The surface this antibody Fv covers is a patch of beta strands and adjoining loops on an archaeal DUF2283 domain-containing protein. It offers acidic side chains, hydrophobic spots and exposed backbone. Nothing here is measured experimentally: structures and binding effects alike are computational predictions.

Target sequence: MKIEYDSDVDAAYIYLDESPQARAEKTIELNENIIVDFDKNGKLIGIEILSASKVLRDKSTLSTKAISA

Starting antibody: VH: EVQLVESGGGVVQPGRSLRLSCAASGFTISSYAMHWVRQAPGKGLEWVAVIRGIRGDKYYADSVKGRFTISRDNSKSTLYLQMNNLRAEDTAVYYCARAEKSKGEPGGEVQTYLDYWGQGTLVTVSS VL: QSVLTQPPSVSAAPGQKVTISCSGSSSNYDLDSVSWYQQLPGTAPKLLIYDNNKRPSGIPDRFSGSKSGTSATLGITGLQTGDEADYYCGTSYDTGYALVFGGGTKLTVL

A model of the two together, with the target as the first chain:
């Protein structure tokens, strides 16, 4: 699991599938700030977070890289 | 002020390659999905390609898949379209455009629209 | 696969009203958010209507949009000769980032 944050636009992306073949085939808006991506097989591959510094409780999360299992 | 300026169009022979550029200003290019849309002479608009905002996924119309590659350089605020193996039916004015996200229903699919367009650059593929 | 169907042309006299339709394909395409684009002769398209019925700043209220079922309509009242243009409907599909346009409608003001 990998988190990317773009401070210029205050948007983050959480990669649940880091494979270079991972590709969003269906994209759902949970609300105006949270967008969820699924592959062609219905697997959750990532989450986009807009206005990330306002949506996340702890801004230090935006500088932390998740450790892969 | 948002501005999009295309360049790189010209006359090329079939089978050759051409790269289009779109200089974006007034916004951060990586915060928006960016598109190429083309219009053959006397014809309607045809969507060509998109590169998504922060994730950077790319999607193509079937007519160009495998031949065209959309890309961007965020540090130069520039969108590109690499067009390989050009055919006569690729003759068109190519527009660069920025997408905005529609205000949707919670739990619904994402929907977008093109809020700013460039002036276009003409590509002519002829022998 | 998606096809948006528009009449190829419409015409009306100055000062009159015209409507331009946009119909989704029968392949279960969801027409939830329709945008309309105006292309004046020799110019780039510009956004005219978004989210079915909303106008960007600078678009006069004589331009209106509506949606009913799988069909959308652009309405133009008080026609002016400067309204002669091609009009395109559009919607997103697939992941919501891919787009499709209608074939366009040429408006003639006689």
């Amino acid at each position: 699991m990998k988190i990317e944050y773009d401070s210029d636009v205050d948007a983050a992306y959480i990669y649940l599938d880091e494979s270079p073949q991972a590709r969003a085939e269906k994209t759902i808006e949970l609300n105006e700030n949270i967008i969820v991506d699924f592959d062609k097989n219905g697997k959750l591959i990532g989450i986009e977070i807009l206005s990330a510094s306002k949506v996340l409780r702890d801004k230090s999360t935006l500088s932390t890289k998740a450790i892969s299992a | 002020e948002v501005q999009l300026v295309e360049s790189g169009g010209g006359v090329v022979q079939p089978g050759r390659s051409l790269r289009l550029s779109c200089a974006a200003s007034g916004f951060t290019i990586s915060s928006y999905a960016m598109h190429w849309v083309r219009q053959a002479p006397g014809k309607g608009l045809e969507w060509v390609a998109v590169i998504r905002g922060i994730r950077g996924d790319k999607y193509y119309a079937d007519s160009v898949k495998g031949r065209f590659t959309i890309s961007r350089d965020n540090s130069k605020s520039t969108l590109y379209l690499q067009m390989n193996n050009l055919r006569a039916e690729d003759t068109a004015v190519y527009y660069c455009a920025r997408a905005e996200k529609s205000k949707g229903e919670p739990g619904g699919e994402v929907q977008t629209y093109l809020d700013y367009w460039g002036q276009g650059t003409l590509v002519t593929v002829s022998s | 696969q998606s096809v948006l169907t528009q009449p190829p042309s419409v015409s009306a006299a100055p000062g009159q009203k015209v409507t331009i339709s946009c119909s989704g394909s029968s392949s279960n395409y969801d027409l939830d958010s329709v945008s309309w684009y105006q292309q004046l002769p020799g110019t780039a398209p510009k956004l005219l209507i978004y989210d079915n019925n909303k106008r960007p700043s600078g678009i006069p209220d004589r331009f209106s949009g509506s949606k009913s079922g799988t069909s959308a309509t652009l309405g133009i009242t008080g026609l002016q000769t400067g309204d002669e243009a091609d009009y395109y409907c559009g919607t997103s599909y697939d992941t919501g980032y891919a787009l499709v346009f209608g074939g366009g409608t040429k408006l003639t003001v006689l």

Numbering is sequential along each chain. Antibody residues are marked heavy or light, and all others belong to the target. Each mutant is compared with the parent sequence, the best design so far.

At the outset, heavy CDR-H1 sits by target Asp6 and Val9, while CDR-H2 reaches across the strands to target Arg23 and Ala24. CDR-H3 pairs with the backbone of target Thr27 and Glu29, and light CDR-L3 lies beside target Glu25.

## Mutant 1

The predicted effect of heavy Tyr59 to Asn and light Tyr97 to Asp is a reduction in binding. Heavy Tyr59 rests on target Arg23 and hydrogen-bonds to the Ala24 backbone; light Tyr97 grazes target Thr27 and Glu48. The mutant has no reliable pose, but losing a ring and adding an acid near Glu48 could both contribute.

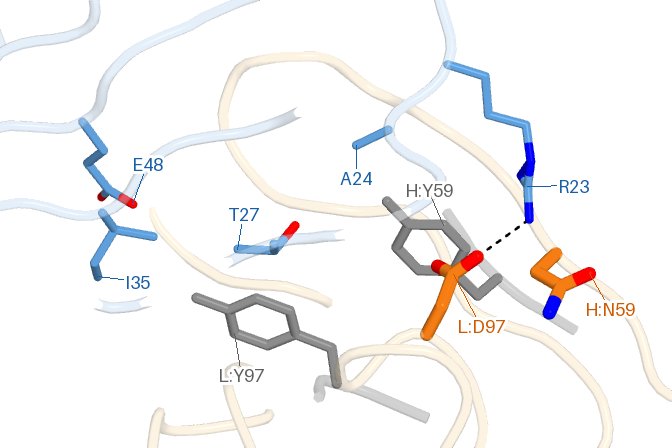
Heavy Tyr59 to Asn and light Tyr97 to Asp near target Arg23, Ala24 and Glu48, with old side chains gray, new ones orange and target residues blue. Each close-up shows one of several predicted models, with close polar atoms joined by dashes; the description keeps to bonds found in a majority of the models.

## Mutant 2

With heavy Arg52 to Ser and heavy Gly108 to Val, the antibody likely ranks below the parent sequence. Heavy Arg52 forms salt bridges with target Asp37 and Glu48, which short, neutral serine cannot replace. Heavy Gly108 bonds backbone to backbone with target Glu29. The new placement is uncertain, so neither mutation can be singled out.

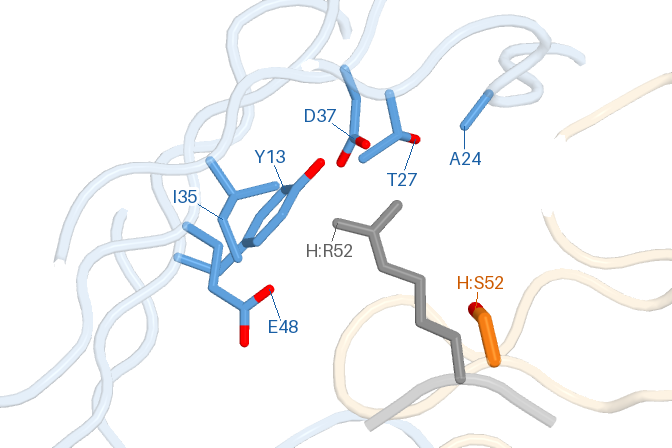
Heavy Arg52 to Ser, with target Asp37 and Glu48.

## Mutant 3

With heavy Arg52 to Pro and heavy Gly108 to Leu in place, predicted binding falls sharply, and no dependable pose emerges. Proline removes the charge facing target Asp37 and Glu48 and constrains the loop. Leucine may also crowd the backbone pairing with target Glu29.

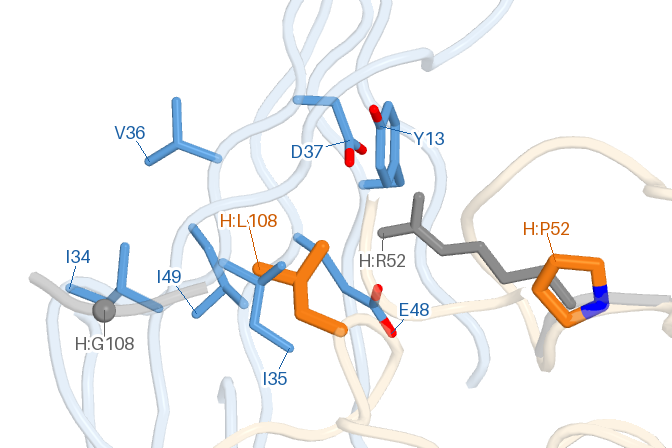
Heavy Arg52 to Pro and Gly108 to Leu, overlaid on the parent pose near target Ile35, Asp37 and Glu48.

## Mutant 4

Let's talk about heavy Ile54 to Met and heavy Gly108 to Thr. Together they help predicted binding, and this mutant becomes the parent sequence. Isoleucine packs against target Ala11 and Ala12; the longer, flexible methionine also reaches Tyr13, plausibly covering the sheet better. Threonine preserves the backbone bond with target Glu29, so glycine is not required there.

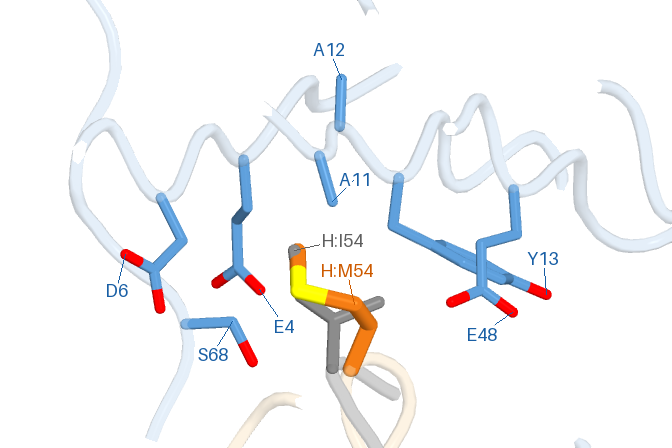
Heavy Ile54 to Met, with target Ala11, Ala12 and Tyr13.

## Mutant 5

Heavy Arg52 to Ser with heavy Thr108 to Phe brings a large reduction in computed binding. Serine gives up the salt bridge to target Asp37, while a bulky ring arrives where the backbone meets target Glu29. With the pose unresolved, either could be responsible.

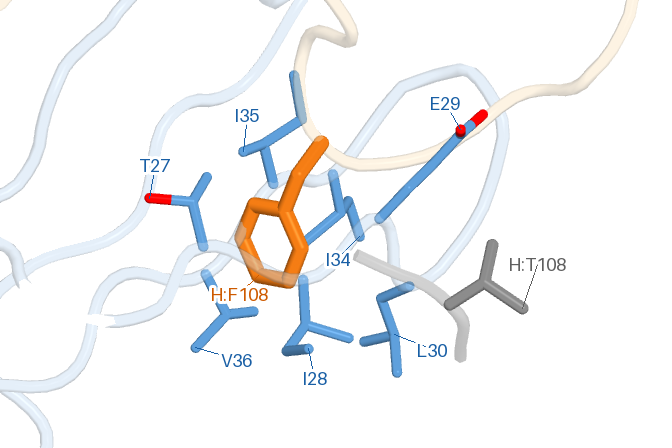
Heavy Thr108 to Phe, overlaid on the parent pose near target Ile28, Glu29 and Leu30.

## Mutant 6

With heavy Glu109 to Leu and light Thr95 to Phe, the antibody likely ranks far below the parent sequence. Heavy Glu109 lies against target Lys26 and Ile28, and light Thr95 against target Glu25. Both replacements put purely nonpolar groups beside charged residues, a possible mismatch, though no trustworthy pose confirms it.

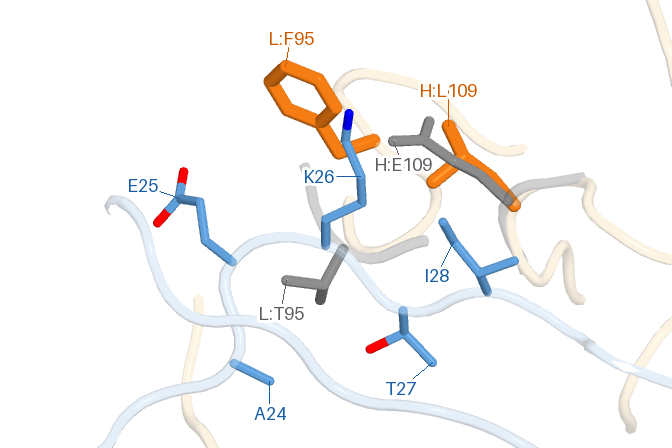
Heavy Glu109 to Leu and light Thr95 to Phe, with target Glu25, Lys26 and Ile28.

## Mutant 7

With heavy Arg52 to Lys, Arg55 to Asn and Tyr59 to Arg in place, predicted binding stays about level, and the parent sequence stands. Lysine loses the bridge to target Asp37 and only brushes Thr27. Asparagine still packs on target Tyr13, but drops the hydrogen bonds to Tyr13 and Ala22 and the contact with Ile45. Heavy Arg59 keeps tyrosine's contacts with target Arg23 and Ala24, despite Arg23's like charge.

Heavy Asp57 and Lys58 also lose hydrogen bonds to the target backbone. Light Thr95 gains packing on target Ala24, Lys26 and Thr27, which may compensate.

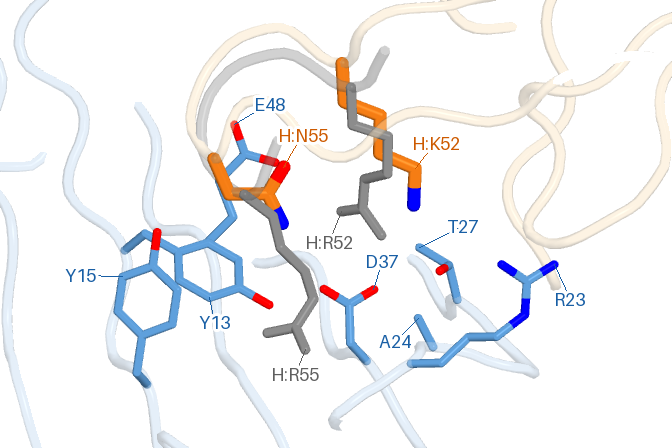
Heavy Arg52 to Lys and Arg55 to Asn, with target Tyr13, Thr27 and Asp37.

## Mutant 8

Let's talk about heavy Asp57 to Leu and heavy Pro106 to Lys. The pair hurts modelled binding. Leucine cannot make aspartate's hydrogen bond to the target Ala24 backbone, and lysine loses proline's faint contact with target Glu29 and Leu30. Heavy Met54 gains contacts, apparently too little to offset losses that extend to heavy Ser31 and Arg55.

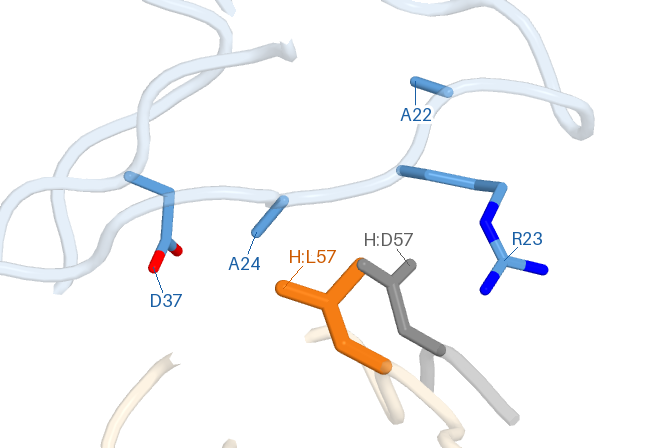
Heavy Asp57 to Leu, with target Ala22, Ala24 and Asp37.

## Mutant 9

The predicted effect of heavy Ser31 to Ala and heavy Lys101 to Arg is an improvement, and both are carried forward. Before and after, heavy position 31 packs on target Val9 and heavy position 101 on target Ile35, so the contacts do not explain the gain. Alanine may simply suit a nonpolar neighbor better.

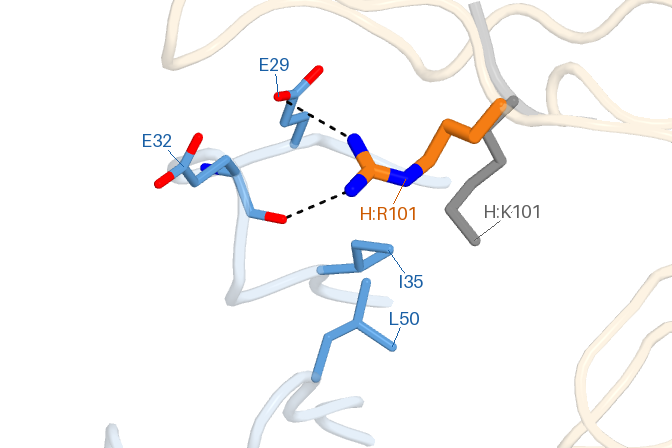
Heavy Lys101 to Arg, with target Glu29, Glu32 and Ile35.

## Mutant 10

With heavy Ser102 to Thr, heavy Gly107 to Ala and light Thr95 to Asp, the antibody likely ranks far below the parent sequence. Heavy position 102 still just grazes target Glu29, and alanine keeps the backbone bond to Glu29 while adding one to Leu30. Aspartate, however, loses threonine's hydrogen bond to target Thr27 and sits against acidic Glu25, where repulsion is plausible. Heavy Arg52 and Met54 also let go of target Glu48, and heavy Arg55 loses its bond to target Tyr13.

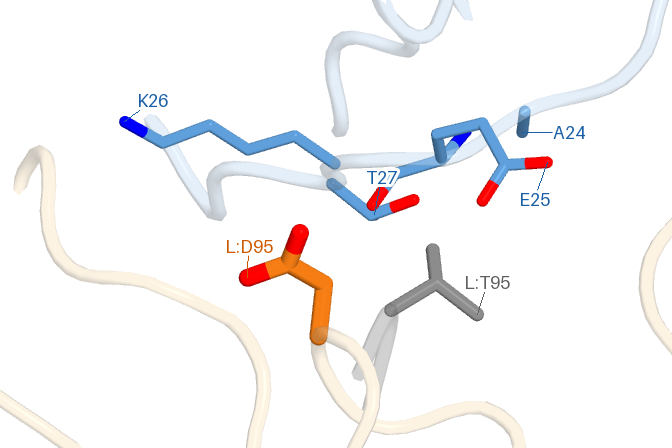
Light Thr95 to Asp, with target Glu25 and Thr27.

## Mutant 11

With heavy Arg55 to Leu and light Thr95 to Asn in place, computed binding falls steeply. Heavy Arg55 packs on target Tyr13 and Ile45 and hydrogen-bonds to Tyr13 and the Ala22 backbone; leucine offers only packing. Yet mutant 7 tolerates losing those bonds, so disturbing light Thr95's bond to target Thr27 may matter too. No clear pose settles the question.

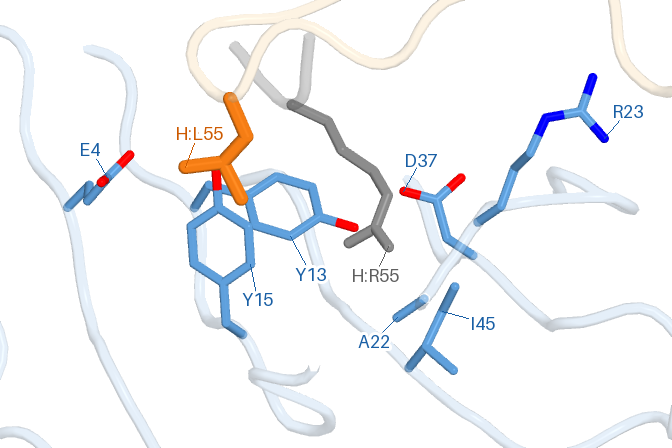
Heavy Arg55 to Leu, overlaid on the parent pose near target Tyr13, Ala22 and Ile45.

## Mutant 12

Let's talk about heavy Gly107 to Val and heavy Thr108 to Phe. They hurt predicted binding badly. Valine retains the backbone bond to target Glu29, but phenylalanine trades its own for packing on target Ile28, a contact heavy Glu109 loses. Heavy Ser30 and Asp57 lose hydrogen bonds as well, suggesting that bulk here disturbs the wider fit.

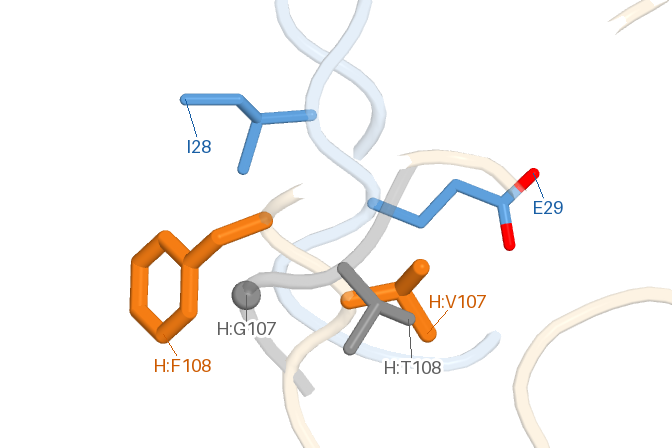
Heavy Gly107 to Val and Thr108 to Phe, with target Ile28 and Glu29.

## Mutant 13

The predicted effect of heavy Ser30 to Pro, light Asp94 to Gly and light Thr95 to Tyr is an improvement, giving a new parent sequence. Proline exchanges a hydrogen bond to target Asp6 for packing on Val9. Glycine removes an acid near target Glu25. Tyrosine extends threonine's packing on Glu25 across target Ala24 to Thr27, and keeps a hydrogen bond to Thr27.

Light Tyr97 also settles on target Thr27, while heavy Glu109 loses a salt bridge to target Lys26. Tyrosine's hydroxyl might distinguish it from the phenylalanine in mutant 6, but neither is tested alone.

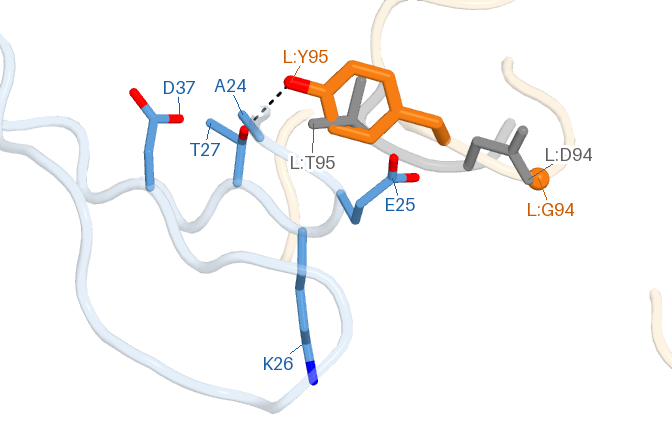
Light Asp94 to Gly and Thr95 to Tyr, with target Ala24, Glu25, Lys26 and Thr27.

## Mutant 14

With heavy Arg52 to Ser, Thr108 to Asp and Glu109 to Asp, the antibody likely ranks far below the parent sequence. Serine abandons target Thr27, Asp37 and Glu48, and heavy Asp109 loses the packing on target Lys26. The pose shifts: heavy positions 107 and 108 release target Glu29, and the latter bonds to Lys26 instead. Removing a positive charge and adding a negative one probably suits this acidic surface poorly.

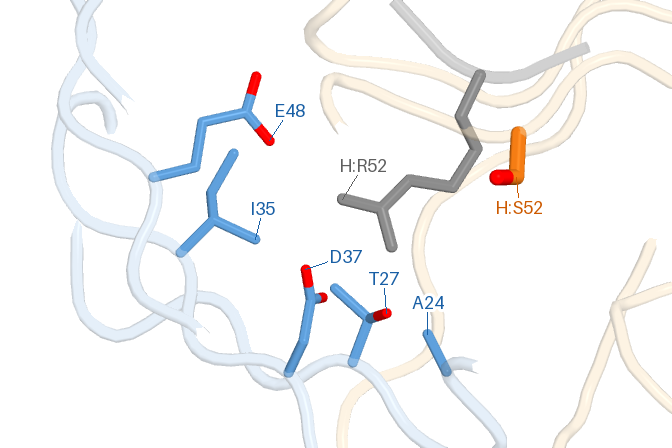
Heavy Arg52 to Ser, with target Thr27, Asp37 and Glu48.

## Mutant 15

With heavy Lys58 to Arg and heavy Tyr59 to Pro in place, predicted binding falls. Both positions lose steady contact with the target, giving up their hold on Arg23 and Ala24. Proline lacks tyrosine's reach and may reshape the loop. Heavy Arg52 and light Tyr95 also lose their hydrogen bonds to target Thr27.

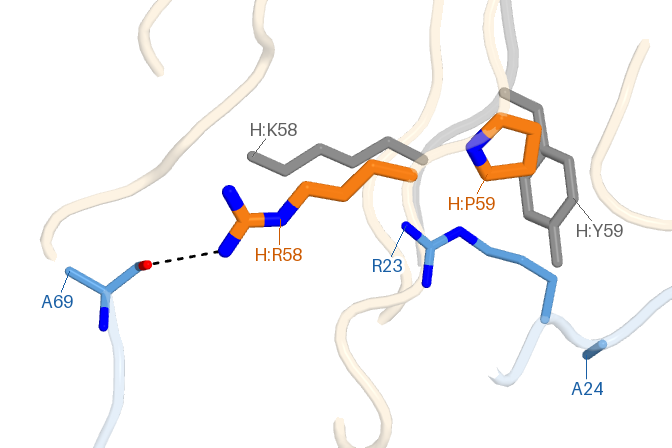
Heavy Lys58 to Arg and Tyr59 to Pro, with target Arg23 and Ala24.

## What the target wants

The best design is mutant 13, which also carries the mutations of mutants 4 and 9. It is predicted to bind far better than the starting antibody, with moderate confidence in its interface.

Final antibody: VH: EVQLVESGGGVVQPGRSLRLSCAASGFTIPAYAMHWVRQAPGKGLEWVAVIRGMRGDKYYADSVKGRFTISRDNSKSTLYLQMNNLRAEDTAVYYCARAERSKGEPGTEVQTYLDYWGQGTLVTVSS VL: QSVLTQPPSVSAAPGQKVTISCSGSSSNYDLDSVSWYQQLPGTAPKLLIYDNNKRPSGIPDRFSGSKSGTSATLGITGLQTGDEADYYCGTSYGYGYALVFGGGTKLTVL

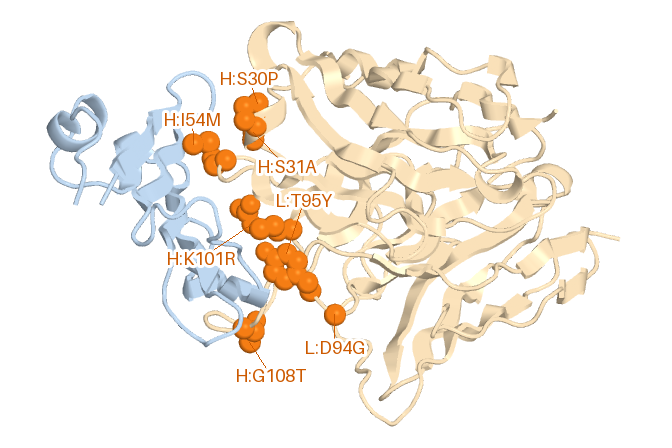
The final complex, with the target pale blue, the antibody pale orange and side chains that differ from the start as orange spheres.

Because mutations come in groups, the lessons for single positions are inferences. The predictions favor a positive side chain at heavy 52, facing target Asp37 and Glu48, and flexible hydrophobic packing at heavy 54, over target Ala11 to Tyr13. Polar groups suit heavy 55 and 57, and a long hydrogen-bonding side chain suits heavy 59, beside target Arg23 and Ala24.

They also favor compact nonpolar residues at heavy 30 and 31 against target Val9, arginine at heavy 101 against target Ile35, and tyrosine at light 95 for both packing and hydrogen bonding. Glycine at heavy 107 and threonine at heavy 108 preserve the backbone pairing with target Glu29. The changes to avoid are removing the charge at heavy 52, placing large hydrophobic residues at heavy 108, and adding acids beside the target's own.